Tuning a nanobody against a HEPN AbiU2-like protein

The starting design was a nanobody with all three CDR loops resting on a helical face of its target, a HEPN AbiU2-like domain-containing protein from Enterococcus faecalis. All structures and binding effects here were computed, not measured.

Target: MNNVEKQKALRIKKNLDFLWECTREMNAYFQIIQNIIKNKSLNTDLIAISPTFYQYTYNALILATFSEVSRIYDRKSNTNFFKFLENCKENRELLLKMNEENLKEVGGSFDFGITVSSEYIDENLDCIDQRLWEFEITFKHLKTQRDRIYAHNESKSFDTIKTIIEKNSNILSDMRALITFTTETLEWLYNVIAQKHCSRLPINIDDLDNTLIVLKSVFTSR

Starting nanobody: QLQLVETGGGLVKPGGSLRLSCVVSGFLFIPYVYAWVRQAPGKELEWVSSIDLIRDSTYYEDSVKGRFTISTDNAKNTLYLQMSSLKPEDTAVYYCARGRTRNSPFDYWGQGTQVTVSS

Backbone model:
């Protein structure tokens, strides 16, 4: 690669890293949300010891997840998924060069990279672009729900956040779909152009379970 | 090379079971929609089942609901169709297929695997 191509490649990798950090944060928040939901079902009496804490934590994590999704999916953001993927499509020959150079450097381990063709890159980028259109619609629906939550908080009705979330049974499934699509797309790009091991979550993300195990033993022992 | 390869077809008696497999290679597995489509002798293609891996959603044609189960092993890039309570009407060549979205036409197809249900 010449110096112009090397600078473009560094910029693509930098933007990939930025979007990935947003993606890690939303994966972490959403995993904790799912852990709270699980334990409200499995450990109802233990959660009920501090119900206000878990309810406000759940609500805050929903809003934090919206915030990270918005950083990625809002076209007004400086580095958003639409601009990033368009830049990848405009530079698909460079992506192939980046793949070839990274495989030479690391010896071509499947866990850290894959050998690809230009047809493979083009087909996957086209499919991702078509699905991105679907998920833009999904994001706009979620944004409407978030805006209702913020407008209601200005009216000082805290119970309404819980009610809005409970009435909109698809919010969590839509969030999960957006998170999954984003995570899978960015991991694929790392395998193609950066050949970097990606961790979606902090190691101890489910450690609420440890706290509840200890609490349960105290209750049974008196 | 972008490929879908079906296996697991065969001859089975009515009321029997089969598991079809489709190995997907040469492209990213997760962001697509996968389907099973069948063609009985002299008949048109009939959609059987679909799975959207991003949304974790499964869909079935009415005549197979409760008898057929679509699933995946994402680590192996493999699509499955578990068929039970098989009827002579289920006799067909079964294809796995890929679509870019839930509502898109299927753009890649396997070679098909024959399922025959008879005494």
């Amino acid at each position: 690669m010449n110096n112009v191509e090397k600078q473009k490649a560094l910029r693509i990798k930098k933007n990939l890293d930025f979007l990935w950090e947003c993606t890690r944060e939303m994966n972490a928040y959403f995993q904790i949300i799912q852990n709270i939901i699980k334990n409200k079902s499995l450990n109802t009496d233990l959660i009920a010891i501090s119900p206000t804490f878990y309810q406000y934590t759940y609500n805050a994590l929903i809003l934090a997840t919206f915030s990270e999704v918005s950083r990625i999916y809002d076209r007004k953001s400086n580095t958003n998924f639409f601009k990033f993927l368009e830049n990848c499509k405009e530079n698909r020959e460079l992506l192939l060069k980046m793949n070839e150079e990274n495989l030479k450097e690391v010896g071509g381990s499947f866990d850290f990279g894959i050998t690809v063709s230009s047809e493979y890159i083009d087909e996957n980028l086209d499919c991702i672009d078509q699905r991105l259109w679907e998920f833009e619609i999904t994001f706009k629906h979620l944004k409407t729900q978030r805006d209702r939550i913020y407008a209601h908080n200005e009216s000082k009705s805290f119970d309404t956040i819980k009610t809005i979330i409970e009435k909109n049974s698809n919010i969590l499934s839509d969030m999960r779909a957006l998170i999954t699509f984003t995570t899978e797309t960015l991991e694929w790009l790392y395998n193609v152009i950066a050949q970097k091991h990606c961790s979606r979550l902090p190691i101890n993300i489910d450690d609420l379970d440890n706290t509840l195990i200890v609490l349960k033993s105290v209750f049974t022992s008196r | 090379q972008l490929q879908l390869v079906e296996t697991g077809g065969g001859l089975v008696k009515p009321g029997g079971s089969l598991r079809l497999s489709c190995v997907v290679s040469g492209f990213l597995f997760i962001p697509y929609v996968y389907a099973w489509v069948r063609q009985a002798p002299g008949k048109e293609l009939e959609w059987v089942s679909s799975i959207d891996l991003i949304r974790d959603s499964t869909y079935y044609e009415d005549s197979v609901k409760g008898r057929f189960t679509i699933s995946t092993d994402n680590a192996k890039n493999t699509l499955y169709l578990q068929m039970s309570s098989l009827k002579p009407e289920d006799t067909a060549v079964y294809y796995c297929a890929r679509g870019r979205t839930r509502n898109s036409p299927f753009d890649y197809w396997g070679q098909g695997t024959q399922v025959t249900v008879s005494s």

Numbering runs sequentially along each chain rather than following an antibody scheme. In CDR1, Leu28 lay against the target's Trp188, and Tyr32 hydrogen-bonded to its Asn124. In CDR2, Ile54 sat on a largely hydrophobic target patch around Phe135, Ala177 and Phe181, while Arg55 paired with nearby acids. In CDR3, Arg98 and Arg100 formed salt bridges with the target's Glu123. Each round altered the best design so far, called the parent.

Round 1 tried Y32W+R55Y, and predicted affinity fell. Tyr55 packed against the target's Phe135 and Ala177 but lost arginine's salt bridges to Glu134 and Asp174 and its hydrogen bond to Thr138. Trp32 gave up the bond to target Asn124. Extra packing apparently could not repay these polar losses.

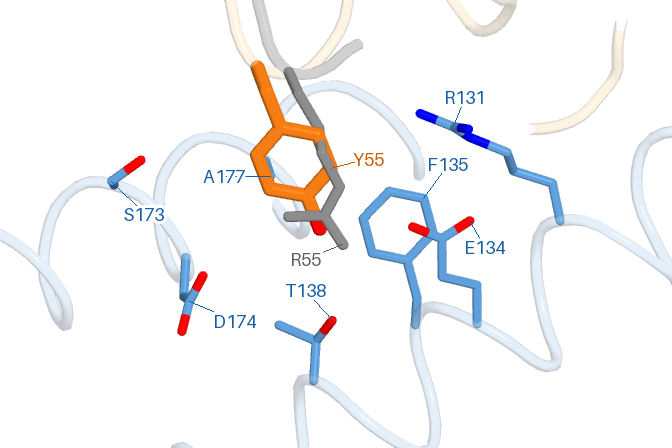
R55Y near target Glu134, Phe135 and Asp174, with the old side chain gray, the new one orange and target residues blue. The close-ups each come from a single predicted structure, whose polar contacts are dashed; a bond that most other predictions lack is treated as absent in the text.

In round 2, F27S+I54M was expected to reduce affinity sharply. Phe27 had rested on the target's Tyr120, and Ile54 on the hydrophobic patch. The variant could not be placed reliably, so no new contacts explain the drop.

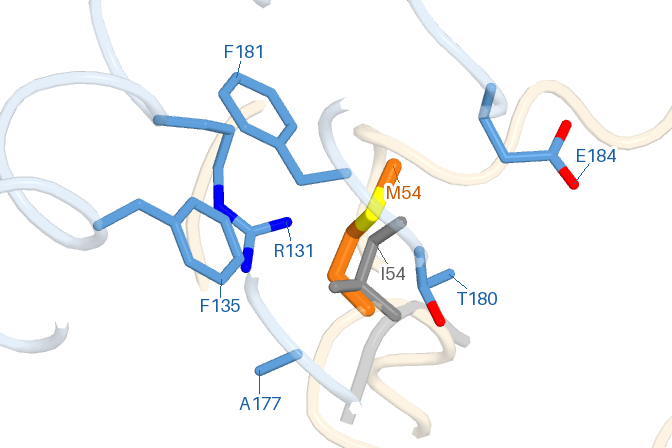
I54M beside target Phe135, Ala177 and Phe181.

Predicted affinity also fell steeply with G26V+I54D in round 3, again without a dependable pose. Gly26 had only grazed the target's Tyr120. Burying a charged aspartate in place of Ile54 would probably be costly, though the valine may have contributed.

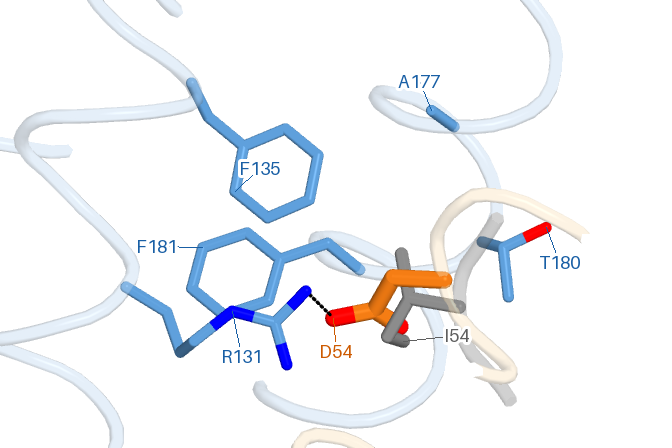
I54D among target Arg131, Phe135 and Phe181.

Round 4 brought L28F+R100Y, and predicted affinity rose, making this the parent. Tyr100 surrendered the salt bridge to the target's Glu123 but still lay against Cys127 and Gln130, while Phe28 lost steady contact with the target. Elsewhere, binder Pro31 reached target Phe181, Tyr32 bonded to the backbone of Glu123, and binder Asp107 no longer sat near that acid. The benefit may have come from these surrounding adjustments.

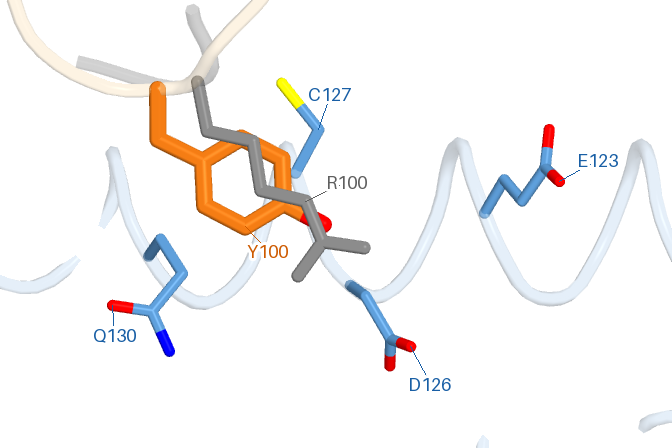
R100Y alongside target Glu123, Cys127 and Gln130.

With F29R+Y100H in round 5, predicted affinity fell. Phe29 had nestled against the target's Asn124, Ile128 and Trp188, whereas Arg29 found no lasting partner. The smaller His100 kept target Cys127 but lost Gln130, and the pose shifted. Both sites seem to prefer a large, uncharged ring.

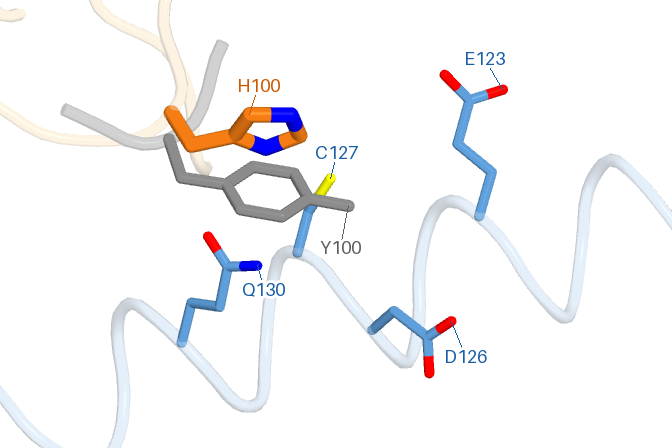
Y100H near target Cys127 and Gln130.

Round 6, L53P+D107N, was expected to enhance affinity and became the parent. Asn107 hydrogen-bonded to the target's Glu123, where aspartate had made no steady contact, and binder Tyr100 gained packing against target Asp126. A neutral amide plausibly suits this acidic neighborhood better. Neither residue at position 53 engaged the target consistently, though proline might have stiffened the loop.

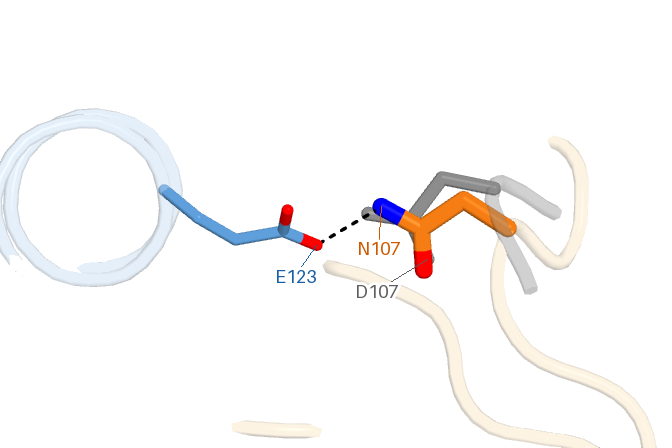
D107N beside target Glu123.

Predicted affinity fell heavily in round 7 with I54G+S104G, and no trustworthy pose emerged. Ser104 had lacked a stable target contact, so stripping the Ile54 side chain from the hydrophobic patch is the likelier cause.

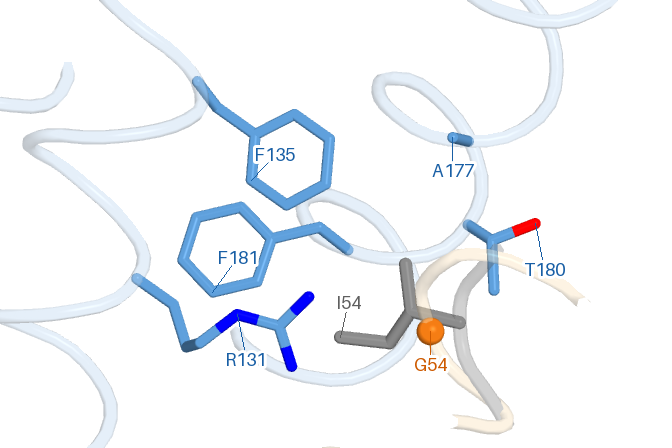
I54G laid onto the parent's pose, near target Phe135, Ala177 and Phe181.

Round 8 introduced P31I+Y108R, which raised predicted affinity and was carried forward. Ile31 kept the backbone hydrogen bond to the target's Arg131 and added packing against Cys127 and Ile128. Where Tyr108 had simply leaned on target Glu123, Arg108 formed salt bridges with both Glu119 and Glu123. Fuller packing and complementary charge could each have helped.

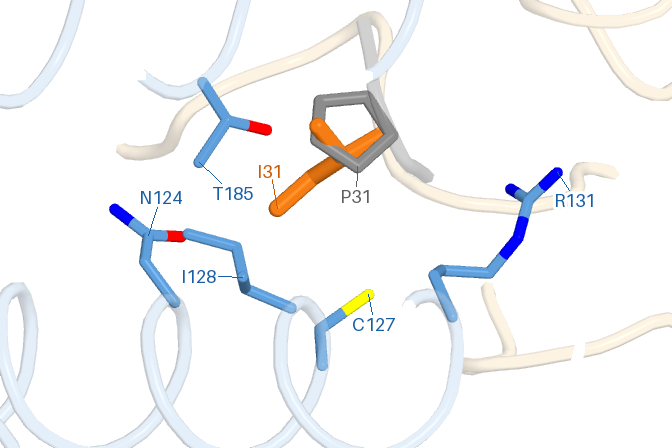
P31I among target Cys127, Ile128 and Arg131.

In round 9, F28V+R55F lowered predicted affinity. Phe28 had by now settled against the target's Asn124, Glu184, Thr185 and Trp188, and valine reached only Trp188. Phe55, like the earlier tyrosine, lost arginine's salt bridges and hydrogen bond, again suggesting that a ring is a poor substitute there.

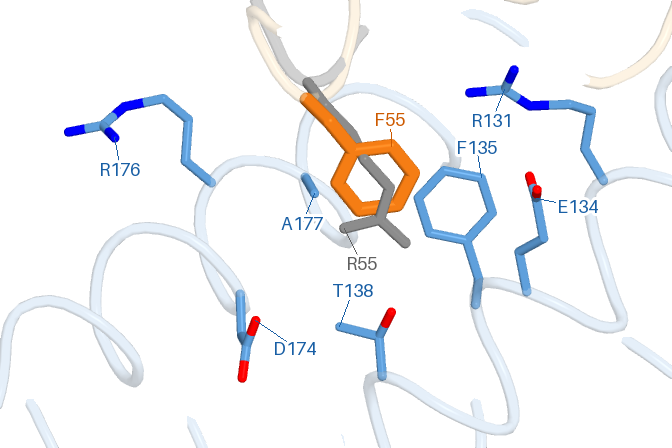
R55F near target Glu134, Phe135, Thr138 and Asp174.

Round 10, F28L+I30M, left predicted affinity about level, so the parent stayed. Leu28 packed less widely but retained the target's Trp188 and made a backbone hydrogen bond to Asn124. Met30 rested on target Glu184 just as isoleucine had.

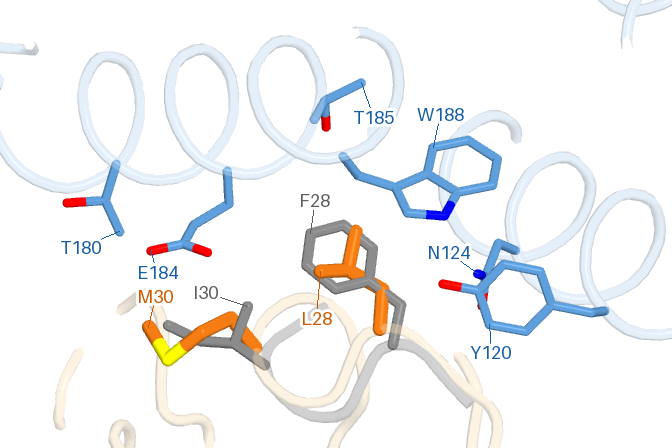
F28L+I30M beside target Asn124, Glu184 and Trp188.

G26E+I31P, in round 11, was expected to reduce affinity. Restoring proline preserved the backbone bond to the target's Arg131 but removed packing against Cys127 and Ile128, and Glu26 found no steady partner. This supports a role for Ile31 without isolating it.

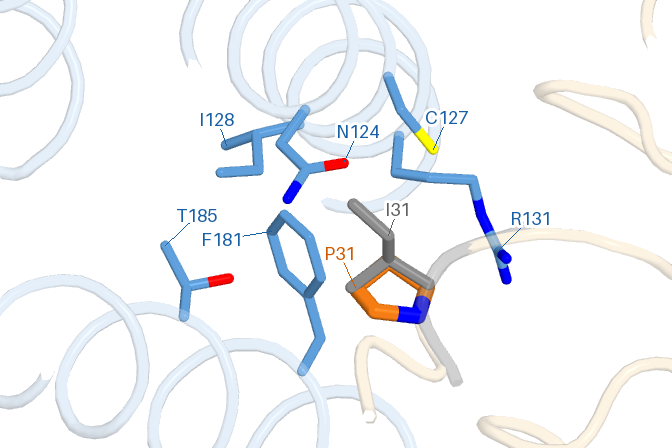
I31P near target Cys127, Ile128 and Arg131.

Predicted affinity hardly moved with F27Y+F28Y in round 12, and neither replacement was kept. Tyr27 lay more fully against the target's Tyr120. Tyr28 added hydrogen bonds to target Glu184 and Asn124 but lost Thr185. The new bonds may have merely replaced bonds to water.

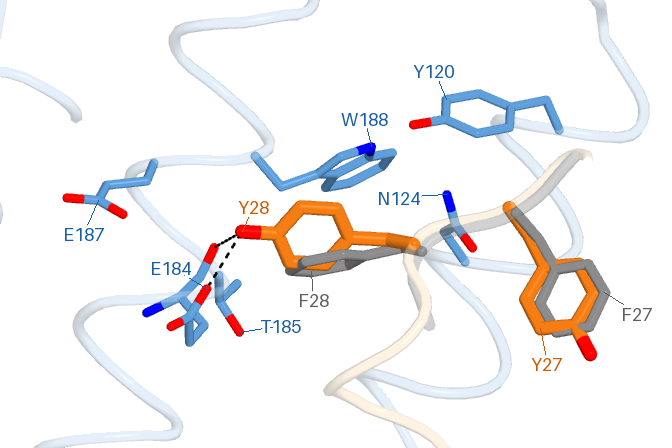
F27Y+F28Y alongside target Tyr120, Glu184 and Trp188.

Round 13 tested G26S+I54V, with little change in predicted affinity and no new parent. Ser26 brushed the target's Tyr120 as glycine had. Val54 lost target Thr180 but still covered Phe135, Ala177 and Phe181, so a smaller branched side chain appeared sufficient. Binder Arg55 also lost its bridge to target Glu134, perhaps offset by new packing elsewhere.

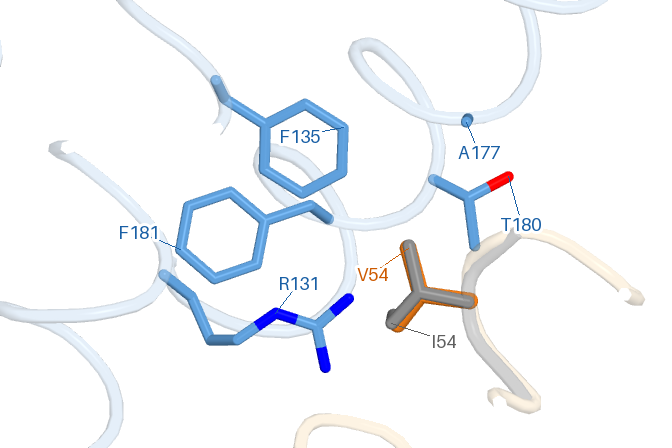
I54V among target Phe135, Ala177, Thr180 and Phe181.

In round 14, Y100R+T101L made predicted affinity fall. Arg100 lost tyrosine's contact with the target's Asp126 without recovering the original salt bridge to Glu123. Leu101 gave up threonine's packing against target Gln130 and only skimmed Glu134. Either loss could account for the decline.

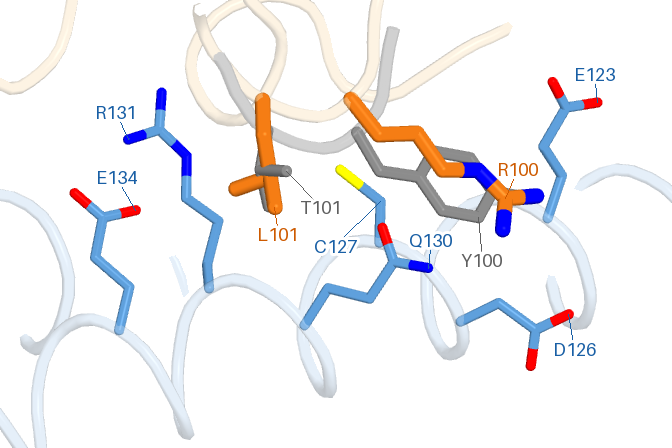
Y100R+T101L near target Asp126, Gln130 and Glu134.

Round 15, F28L+Y32F, was expected to leave affinity much the same and was set aside. Leu28 behaved as before. Phe32 stayed against the target's Cys127 but lost the hydrogen bonds to Glu123 and Asn124, suggesting that the tyrosine hydroxyl added little.

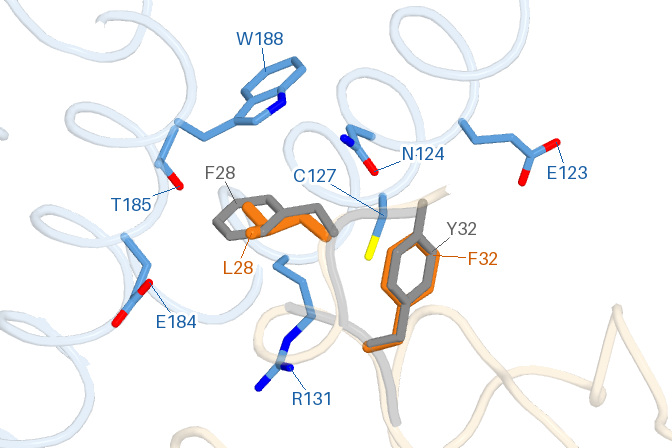
F28L+Y32F beside target Asn124, Cys127 and Trp188.

Predicted affinity also held roughly steady with I30T+Y32G in round 16, leaving the parent in place. Gly32 lost tyrosine's hydrogen bonds and most of its packing. Meanwhile, Thr30 gained a hydrogen bond to the target's Glu184, and binder Tyr100 gained one to Glu123, which may have compensated.

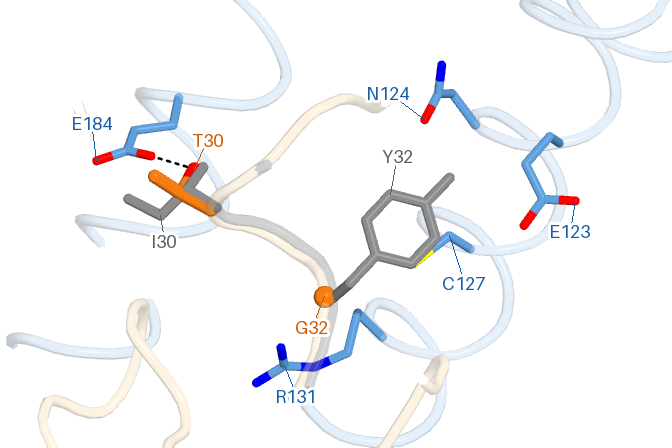
I30T+Y32G near target Asn124, Cys127 and Glu184.

Round 17 paired Y32H+I54Y, and predicted affinity fell sharply, with no reliable pose to inspect. Since position 32 had tolerated even glycine, the likelier problem was a tyrosine too bulky for the space Ile54 had occupied.

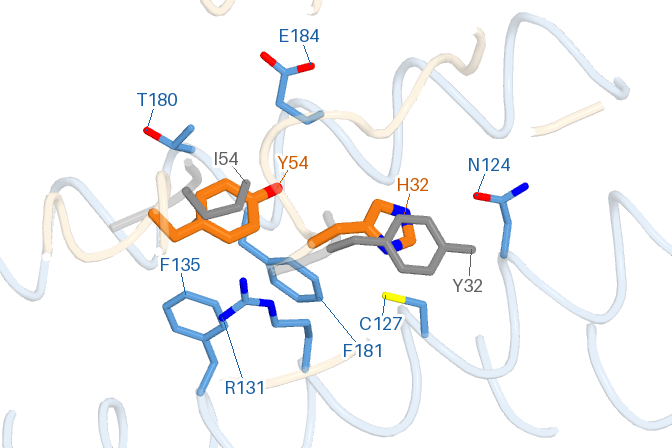
Y32H+I54Y among target Asn124, Cys127, Phe135 and Phe181.

The best design was the one from round 8, carrying L28F+P31I+L53P+R100Y+D107N+Y108R. Its predicted affinity was far above that of the start, and its interface was modelled with confidence.

Final nanobody: QLQLVETGGGLVKPGGSLRLSCVVSGFFFIIYVYAWVRQAPGKELEWVSSIDPIRDSTYYEDSVKGRFTISTDNAKNTLYLQMSSLKPEDTAVYYCARGYTRNSPFNRWGQGTQVTVSS

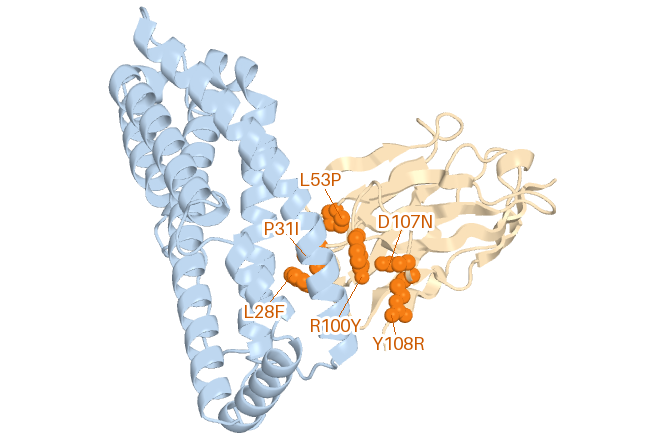
The final complex, with the target pale blue, the binder pale orange and side chains that differ from the start as orange spheres.

Because replacements came in pairs, the lessons for single positions are inferences. The predictions most clearly favor a compact, branched hydrophobic residue, isoleucine or valine, at binder position 54, against the target's Phe135, Ala177 and Phe181. In CDR1 they favor isoleucine at 31 against target Cys127 and Ile128, phenylalanine at 29, and an aromatic residue or leucine at 28 near target Trp188. Positions 30 and 32 appear more forgiving.

Around that core, the predictions favor matching the target's acids, with binder Arg55 facing Glu134 and Asp174, Arg108 facing Glu119 and Glu123, and neutral asparagine at 107. Binder Asp52 and Arg98 also formed salt bridges but were never varied. Tyrosine at 100 and threonine at 101 suit the surface around target Gln130. The choices predicted to be worth avoiding are aromatic rings at 55, arginine at 29, proline at 31 and, above all, methionine, aspartate, glycine or tyrosine at 54.